# Nanobody variants against a Bacillales acylphosphatase

Target acylphosphatase: MLVRYKAIVLGKVQGVGFRYFTQHEALKHHINGTVRNLDDGSVEIDAEGEREDIARFIQAVKKGPMFSKVQEIKINKQEDTKHYTSFTIAY

Starting nanobody (VHH): EVQLVESGGGLVQAGGSLRLFCAASGFTDDLYIMAWLRQAPGKRREWVATIYVDDSTDYADSVKDRFTISRDNAKNTVSLQMNSLKPEDTAIYFCARTNSVTPGFSEEDADYWGQGTQVTVSS

Structure prediction before any mutation:
């Protein structure tokens, strides 16, 4: 069953290749959606996929790429699905 | 309205076992982190165990290999199996729920708390 979650990633997560890392993990876990930098230095992920895939994806994102430091990921279920067909980096 | 309710506490002799349950109601999120914490009289509340969104687990050193946290999504419950109990395990045990994934768990991470259940371990 398709579900959608937004995740806000806090920490040293901009300027360290985090969005490309996230896109790679999304492909591995069959997640569609978007990832983008926010003005406050955090990263927003909009993730759509199977519940179990999203769970594994979130735990993989926690690791982050080299030189990143993920301090917190806040996740929130969304009521609607957008039926994304790919996982893209948004600006 | 959301609610967490702990049960399964009681009096047990040292070396014995108890299983605690945390029943959740009113929650709509199907991905969440649950933790058990405990508070002995006159002490700060301390972290015991966490179960993450992917069912991976983590434990405080003081309970590692004796306690097991697990989740039953069909019953909307999380449990804490406590084996080889010691008098030092005497405390009020609380379950907590959060949507925040952190490298560790602290009281500030919890969004929701249960009312607690008393565990007393006699020598």
């Amino acid at each position: 069953m398709l579900v959608r979650y937004k995740a806000i990633v806090l920490g040293k997560v901009q300027g360290v290749g985090f969005r490309y890392f996230t896109q790679h993990e999304a492909l591995k876990h069959h997640i569609n959606g978007t990832v983008r930098n926010l003005d406050d230095g955090s990263v927003e992920i909009d993730a759509e996929g199977e519940r179990e895939d999203i769970a594994r994806f979130i735990q993989a994102v926690k690791k982050g790429p080299m030189f990143s430091k993920v301090q917190e990921i806040k996740i929130n279920k969304q009521e609607d699905t957008k039926h994304y067909t790919s996982f893209t980096i948004a600006y | 309205e959301v609610q967490l309710v702990e049960s399964g506490g009681g009096l047990v002799q040292a070396g014995g076992s108890l299983r605690l349950f945390c029943a959740a109601s009113g929650f709509t999120d199907d991905l969440y982190i649950m933790a058990w914490l405990r508070q002995a009289p006159g002490k700060r509340r301390e972290w015991v165990a966490t179960i993450y969104v992917d069912d991976s687990t983590d434990y405080a050193d003081s309970v590692k290999d004796r306690f097991t946290i697990s989740r039953d999504n069909a019953k909307n419950t999380v449990s804490l199996q406590m084996n080889s109990l010691k008098p030092e395990d005497t405390a009020i045990y609380f379950c907590a729920r959060t949507n925040s994934v952190t490298p560790g768990f602290s009281e500030e991470d919890a969004d929701y708390w249960g009312q607690g259940t008393q565990v007393t371990v006699s020598s």

The site spanned a target helix, from Arg51 to Lys62, and the neighbouring strands carrying Tyr5 and Val70 to Lys77. In the starting nanobody, CDR1 residues Asp30 and Leu31 sat against target Tyr5 and Arg51, while CDR2 residues Val53 and Asp54 rested on the helix. CDR3 ran alongside a strand, forming backbone hydrogen bonds with target Ile73 and Ile75. Numbering is sequential along each chain and follows no antibody scheme.

All structures and binding outcomes here were computed, and none was measured. Each variant was built from, and compared with, the best design at that point, called the parent.

## 1. D30R and D54R

With D30R in CDR1 and D54R in CDR2, predicted affinity was far lower. Binder Asp30 had formed a salt bridge with target Lys77 and hydrogen bonds with Tyr5 and Arg51, while binder Asp54 lay against target Ala55 and Gln59. The variant could not be placed reliably, leaving its contacts unknown. Charge repulsion at this basic surface was a plausible cause, though the two replacements could not be separated.

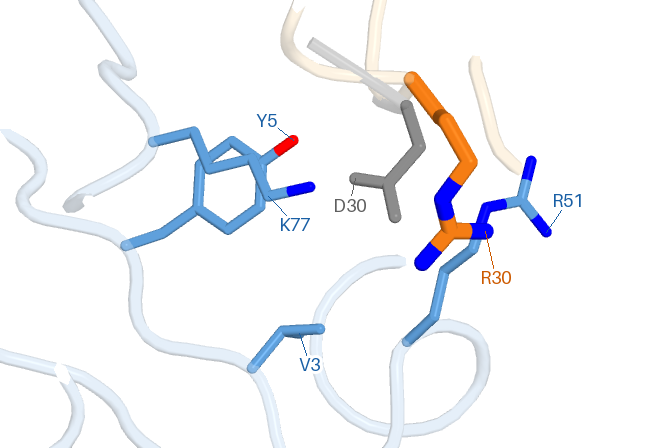
D30R overlaid on the parent's pose, with the old side chain gray, the new one orange and target Tyr5, Arg51 and Lys77 blue. These views use one predicted model apiece and draw its polar contacts as dashes; some don't hold up in repeat predictions, and the text doesn't count them.

## 2. D30S and V53A

The modelled interface deteriorated sharply with D30S and V53A, and no dependable binding arrangement emerged. Serine lacks the charge that binder Asp30 had offered target Lys77, and alanine has less nonpolar surface than binder Val53 had laid against target Ala55 and Gln59. Either loss could have mattered. The starting design remained the parent.

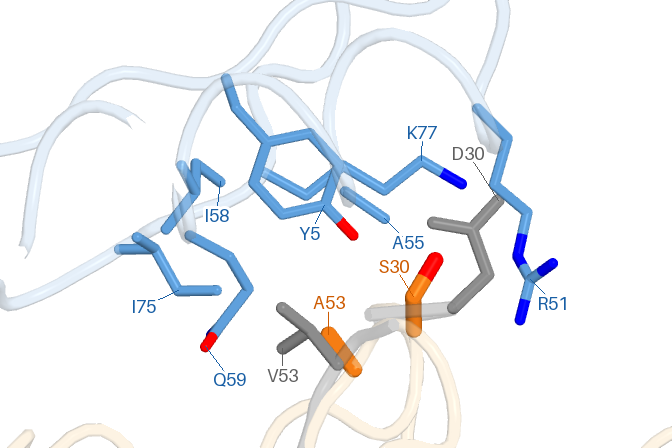
D30S and V53A overlaid on the parent's pose, with target Tyr5, Arg51, Ala55, Gln59 and Lys77.

## 3. Y52W and N99T

Together, Y52W in CDR2 and N99T in CDR3 were predicted to strengthen binding greatly, and both were carried forward. Binder Thr99 kept the backbone pairing and packing that asparagine had made with target Ile75, and added a side-chain hydrogen bond to that residue's backbone. Threonine favours extended strands and holds its hydroxyl near the main chain, which may have suited this position.

Binder Trp52, like the tyrosine before it, only grazed target Gln59 and Lys62. Elsewhere, hydrogen bonds appeared between binder Asp29 and the backbone of target Lys77, and between the backbone of binder Thr102 and target Lys62. This variant alone could not divide the credit between the replacements.

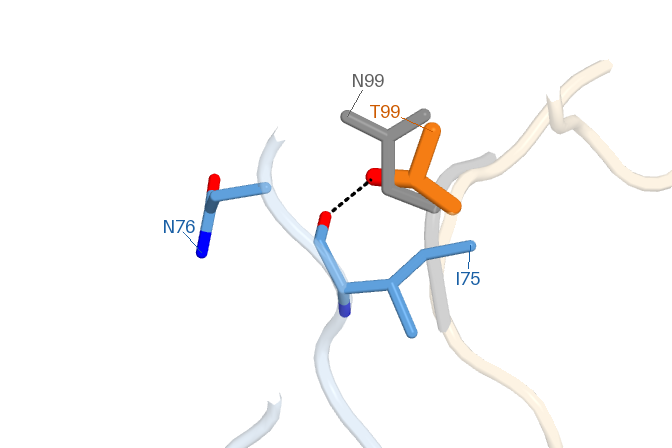
N99T beside target Ile75 and Asn76.

## 4. P103R

P103R in CDR3 gave a much lower predicted affinity and was not kept. Binder Pro103 had rested against target Gln71, whereas the arginine merely brushed target Lys62. A new salt bridge between binder Asp30 and target Arg51 did not compensate. The replacement may have cost both packing and loop rigidity while bringing a positive charge near a lysine.

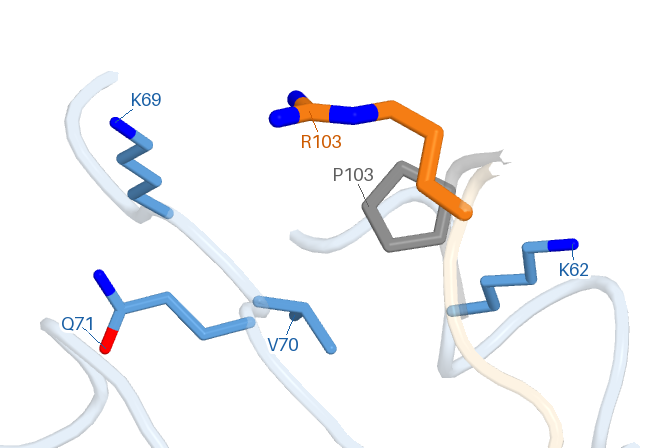
P103R with target Lys62, Lys69, Val70 and Gln71.

## 5. D29R and D30Q

The adjacent CDR1 replacements D29R and D30Q were predicted to weaken binding severely. In the parent, both aspartates engaged target Lys77, binder Asp29 by a hydrogen bond to its backbone and binder Asp30 by a salt bridge. The variant had no trustworthy placement. Removing two negative charges and adding a positive one probably made the loop a poorer match for target Lys77 and Arg51.

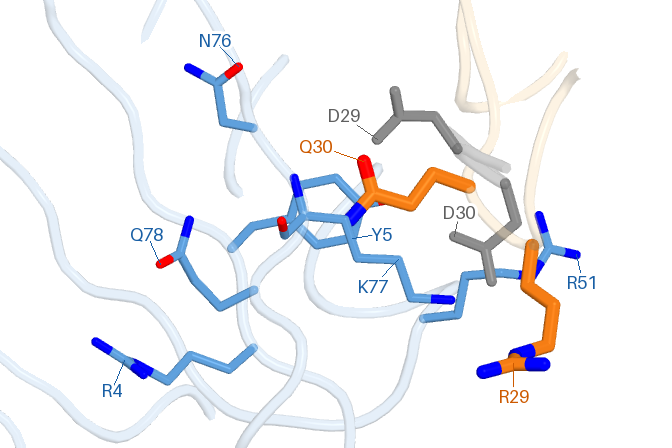
D29R and D30Q superimposed on the parent's pose, with target Arg4, Tyr5, Arg51 and Lys77.

## 6. D54T

After the single CDR2 replacement D54T, the modelled interface deteriorated greatly. Binder Asp54 had been lying against target Ala55, Arg56 and Gln59, and the threonine variant's position was too uncertain to assign contacts. Although the aspartate showed no salt bridge, its charge may have complemented target Arg56, or its shape may have suited the loop.

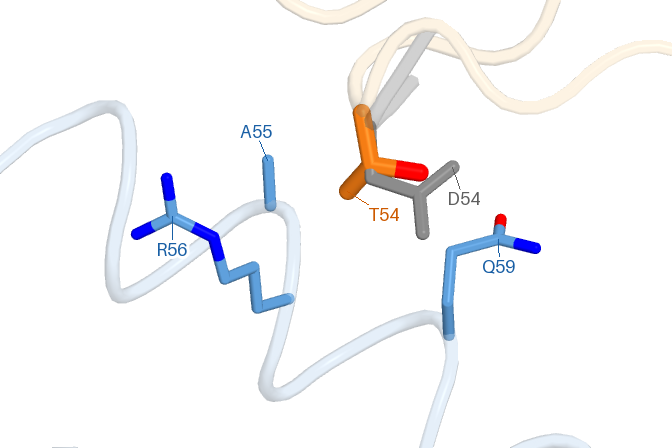
D54T laid onto the parent's pose beside target Ala55, Arg56 and Gln59.

## 7. V53M and D54V

Combining V53M with D54V left predicted affinity far below the parent's. Binder Met53 still touched target Ala55 but exchanged valine's contact with target Gln59 for one with Ile75. Binder Val54 met the same helix residues as the aspartate had, so simply touching them was apparently insufficient. The longer side chain at 53, the lost charge at 54, or both could have been responsible.

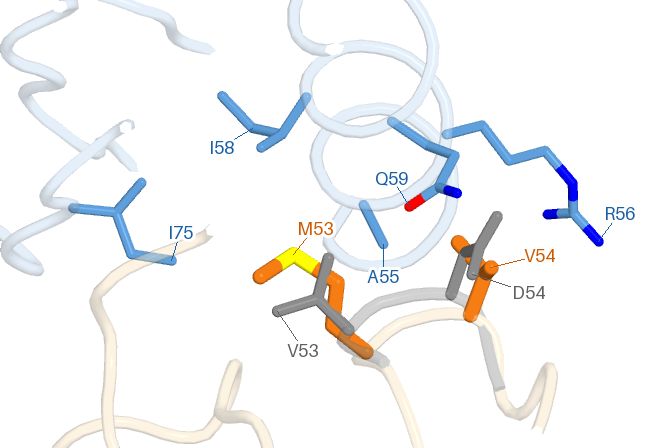
V53M and D54V with target Ala55, Arg56, Ile58, Gln59 and Ile75.

## 8. S100G

S100G in CDR3 was predicted to weaken binding by a wide margin. Binder Ser100 had packed against target Glu72 and hydrogen-bonded to it, and the glycine variant yielded no convincing complex. Glycine removes the hydroxyl and frees the backbone, which may have unsettled the strand pairing made by binder Thr99 and Val101 on either side.

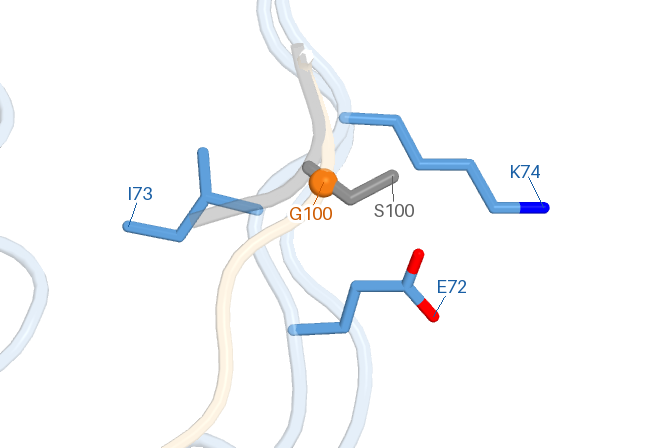
S100G overlaid on the parent's pose, with target Glu72, Ile73 and Lys74.

## 9. D30K and P103K

Predicted affinity fell steeply with D30K and P103K, and the variant could not be positioned with confidence. One lysine replaced the acidic partner of target Lys77, and the other replaced the proline that lay against target Gln71. The result echoed the arginine variants at these positions and suggested that positive charge suited them poorly, although neither lysine was tested alone.

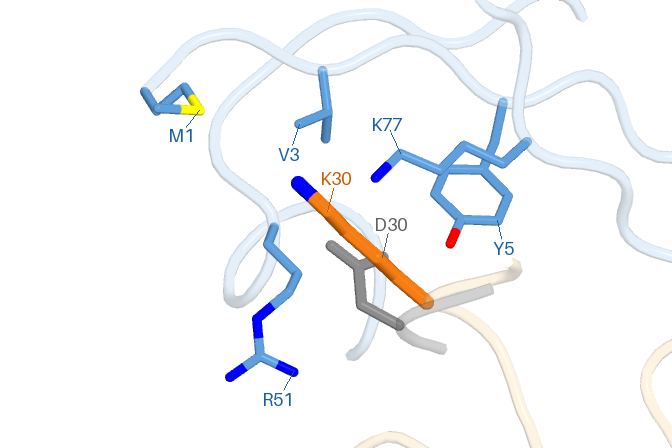
D30K superimposed on the parent's pose near target Tyr5, Arg51 and Lys77.

## 10. I33V

With I33V in CDR1, the modelled interface improved, and this variant became the parent. Neither isoleucine nor valine at binder position 33 made a persistent contact with the target, so the contacts did not explain the gain. The smaller side chain might have helped the loops settle within the nanobody.

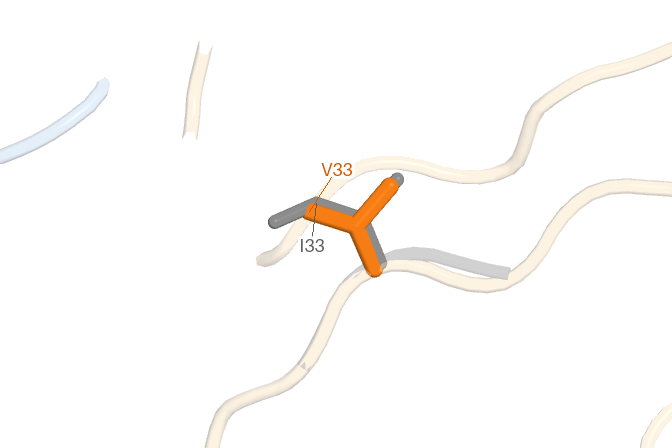
I33V, with no target residue near enough to be drawn.

## 11. L31W and V101S

L31W in CDR1 and V101S in CDR3 made predicted affinity much lower. Binder Leu31 had nestled among target Tyr5, Arg51, Ile54 and Ala55. Binder Val101 had packed against target Ile58 and Lys62 while pairing with the backbone of target Ile73. No reliable contacts could be read for the variant. Tryptophan may have been too bulky for the first spot, or serine too small and polar for the second.

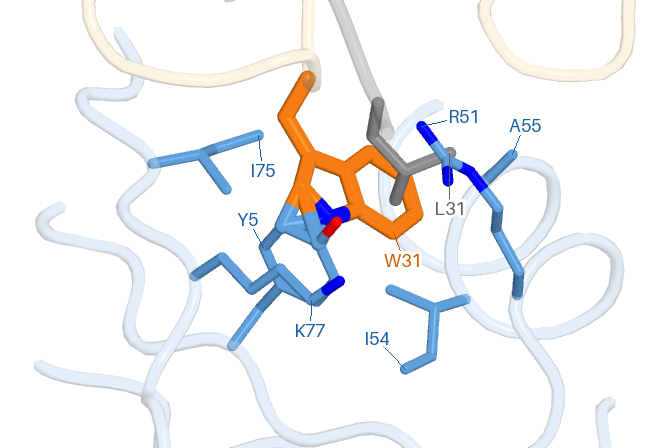
L31W among target Tyr5, Arg51, Ile54 and Ala55.

## 12. D30N

On its own, D30N caused a large deterioration in the modelled interface. Binder Asn30 retained the hydrogen bonds to target Tyr5 and Arg51, but lost the salt bridge and packing with target Lys77. Because asparagine is nearly the same shape as aspartate, this was the clearest evidence that the negative charge itself mattered. That reading also fitted the variants carrying arginine, serine, glutamine or lysine here.

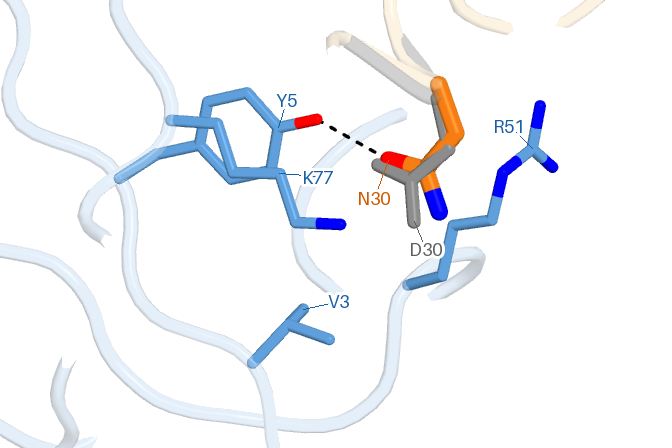
D30N with target Val3, Tyr5, Arg51 and Lys77.

## 13. W52Y

W52Y, which restored the starting CDR2 residue, was predicted to weaken binding greatly, so tryptophan stayed. Both rings lay against target Gln59, and the contacts offered no explanation. The larger indole may have covered the helix better or supported nearby binder loops. This reversal showed that binder Trp52 contributed in the current parent, while the separate contribution of binder Thr99 remained unknown.

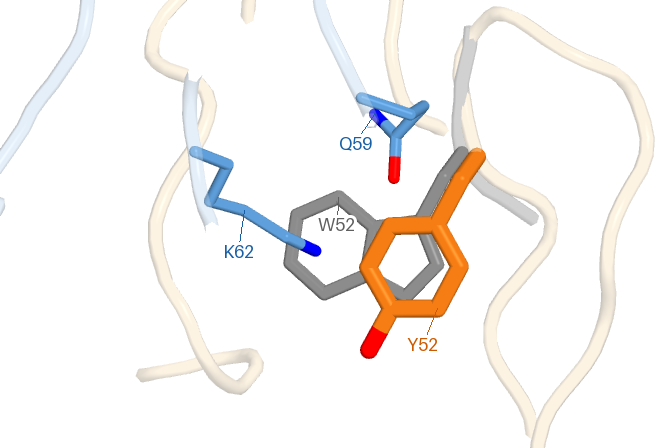
W52Y beside target Gln59 and Lys62.

## 14. W52S and V53N

The variant carrying W52S and V53N had a far lower predicted affinity and no well-defined position on the target. In the parent, binder Trp52 and Val53 both touched target Gln59, and the valine also met target Ala55. Serine and asparagine probably offered too little nonpolar surface to cover this face of the helix, though their effects were not separated.

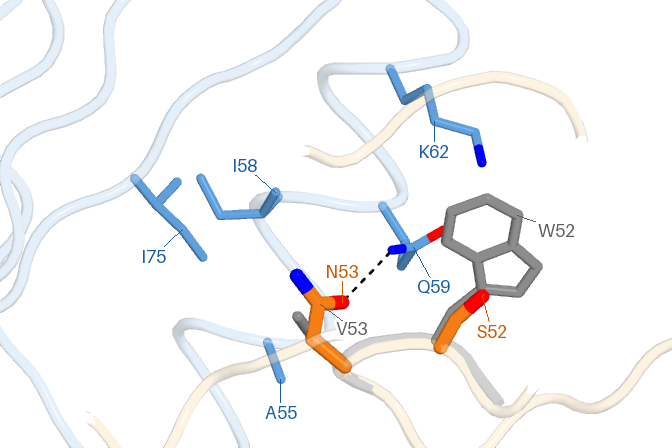
W52S and V53N with target Ala55, Ile58, Gln59 and Lys62.

## 15. M34A and D109L

Predicted affinity was higher with M34A in CDR1 and D109L in CDR3, and both replacements were kept. Binder position 34 had no lasting target contact before or after. Binder Asp109 had none either, but Leu109 packed against target Glu72. The backbone of binder Pro103 gained a hydrogen bond to target Lys62, while that of binder Asp30 lost one to target Tyr5.

Leucine may have helped by adding packing and removing a negative charge near the glutamate. An indirect effect of M34A could not be excluded.

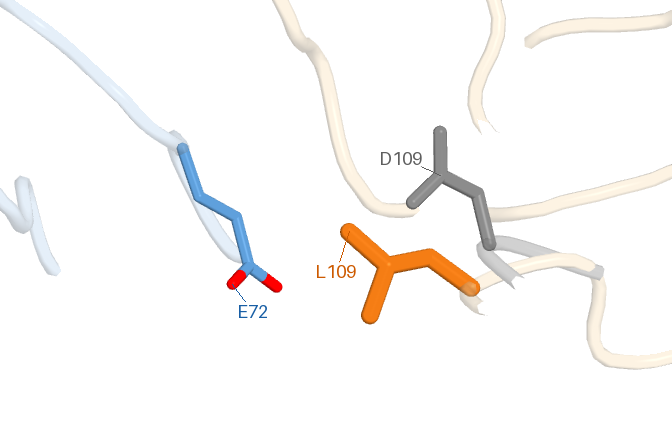
D109L beside target Glu72.

## 16. L31W and D54H

When L31W was paired with D54H, the modelled interface deteriorated severely, and the parent was retained. Binder Leu31 had fitted between target Tyr5 and the helix, and binder Asp54 had rested on target Ala55, Arg56 and Gln59. The variant gave no credible binding geometry. Crowding at position 31 and loss of the aspartate at 54 both agreed with earlier results, but neither could be singled out.

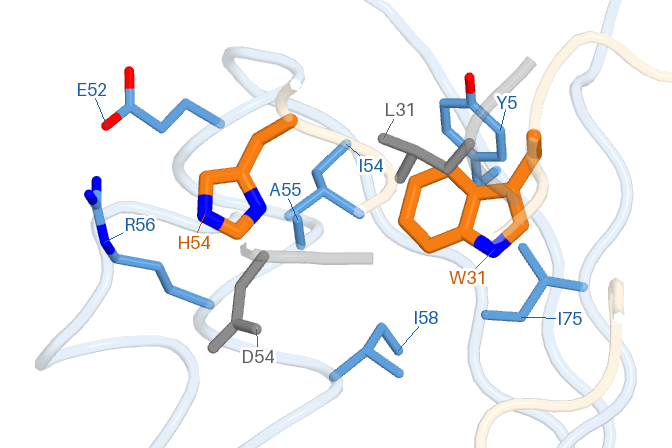
L31W and D54H with target Tyr5, Ile54, Ala55 and Arg56.

## The resulting design

The best design was variant 15, carrying I33V, M34A, Y52W, N99T and D109L. Its predicted affinity was far higher than the starting design's, and its interface was modelled with confidence.

Final nanobody: EVQLVESGGGLVQAGGSLRLFCAASGFTDDLYVAAWLRQAPGKRREWVATIWVDDSTDYADSVKDRFTISRDNAKNTVSLQMNSLKPEDTAIYFCARTTSVTPGFSEELADYWGQGTQVTVSS

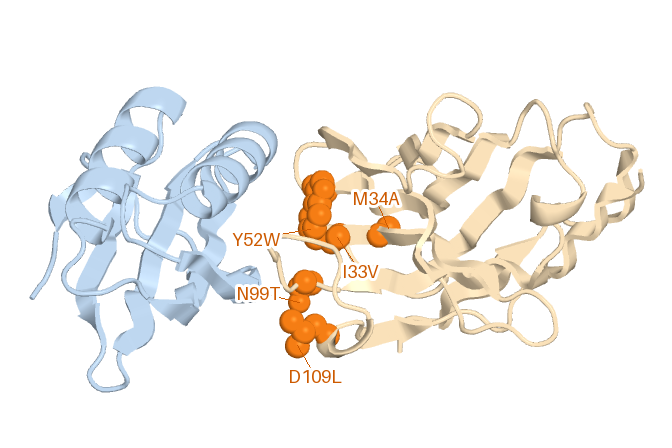
The whole final complex, with the target pale blue, the binder pale orange and the side chains that differ from the start shown as orange spheres.

## What this target wants from a binder

In CDR1, the predictions favoured aspartate at 30, near target Arg51 and Lys77, and a medium-sized nonpolar residue, leucine, at 31. The case for charge at 30 rested mainly on D30N, since in the final model the aspartate showed only a backbone hydrogen bond to target Arg51 and packing against Lys77. Against the target helix, they favoured a large aromatic Trp52, a compact nonpolar Val53 and an acidic Asp54 in CDR2.

In CDR3, the favoured arrangement paired the backbones of binder Thr99 and Val101 with target Ile75 and Ile73, with the hydroxyl of binder Ser100 reaching target Glu72. Binder Thr102 and Pro103 packed along the same strand and offered backbone hydrogen bonds to target Lys62. Binder Val33 was preferred despite making no steady contact, while binder Ala34 and Leu109 were supported only as a pair.

The predictions argued against removing the binder's aspartates at 30 and 54, putting glycine at 100, replacing the proline at 103 with a basic residue, or shrinking the ring at 52. Tryptophan at 31, serine at 101 and the alternatives tried at 53 also appeared unfavourable, though each was tested only alongside another replacement.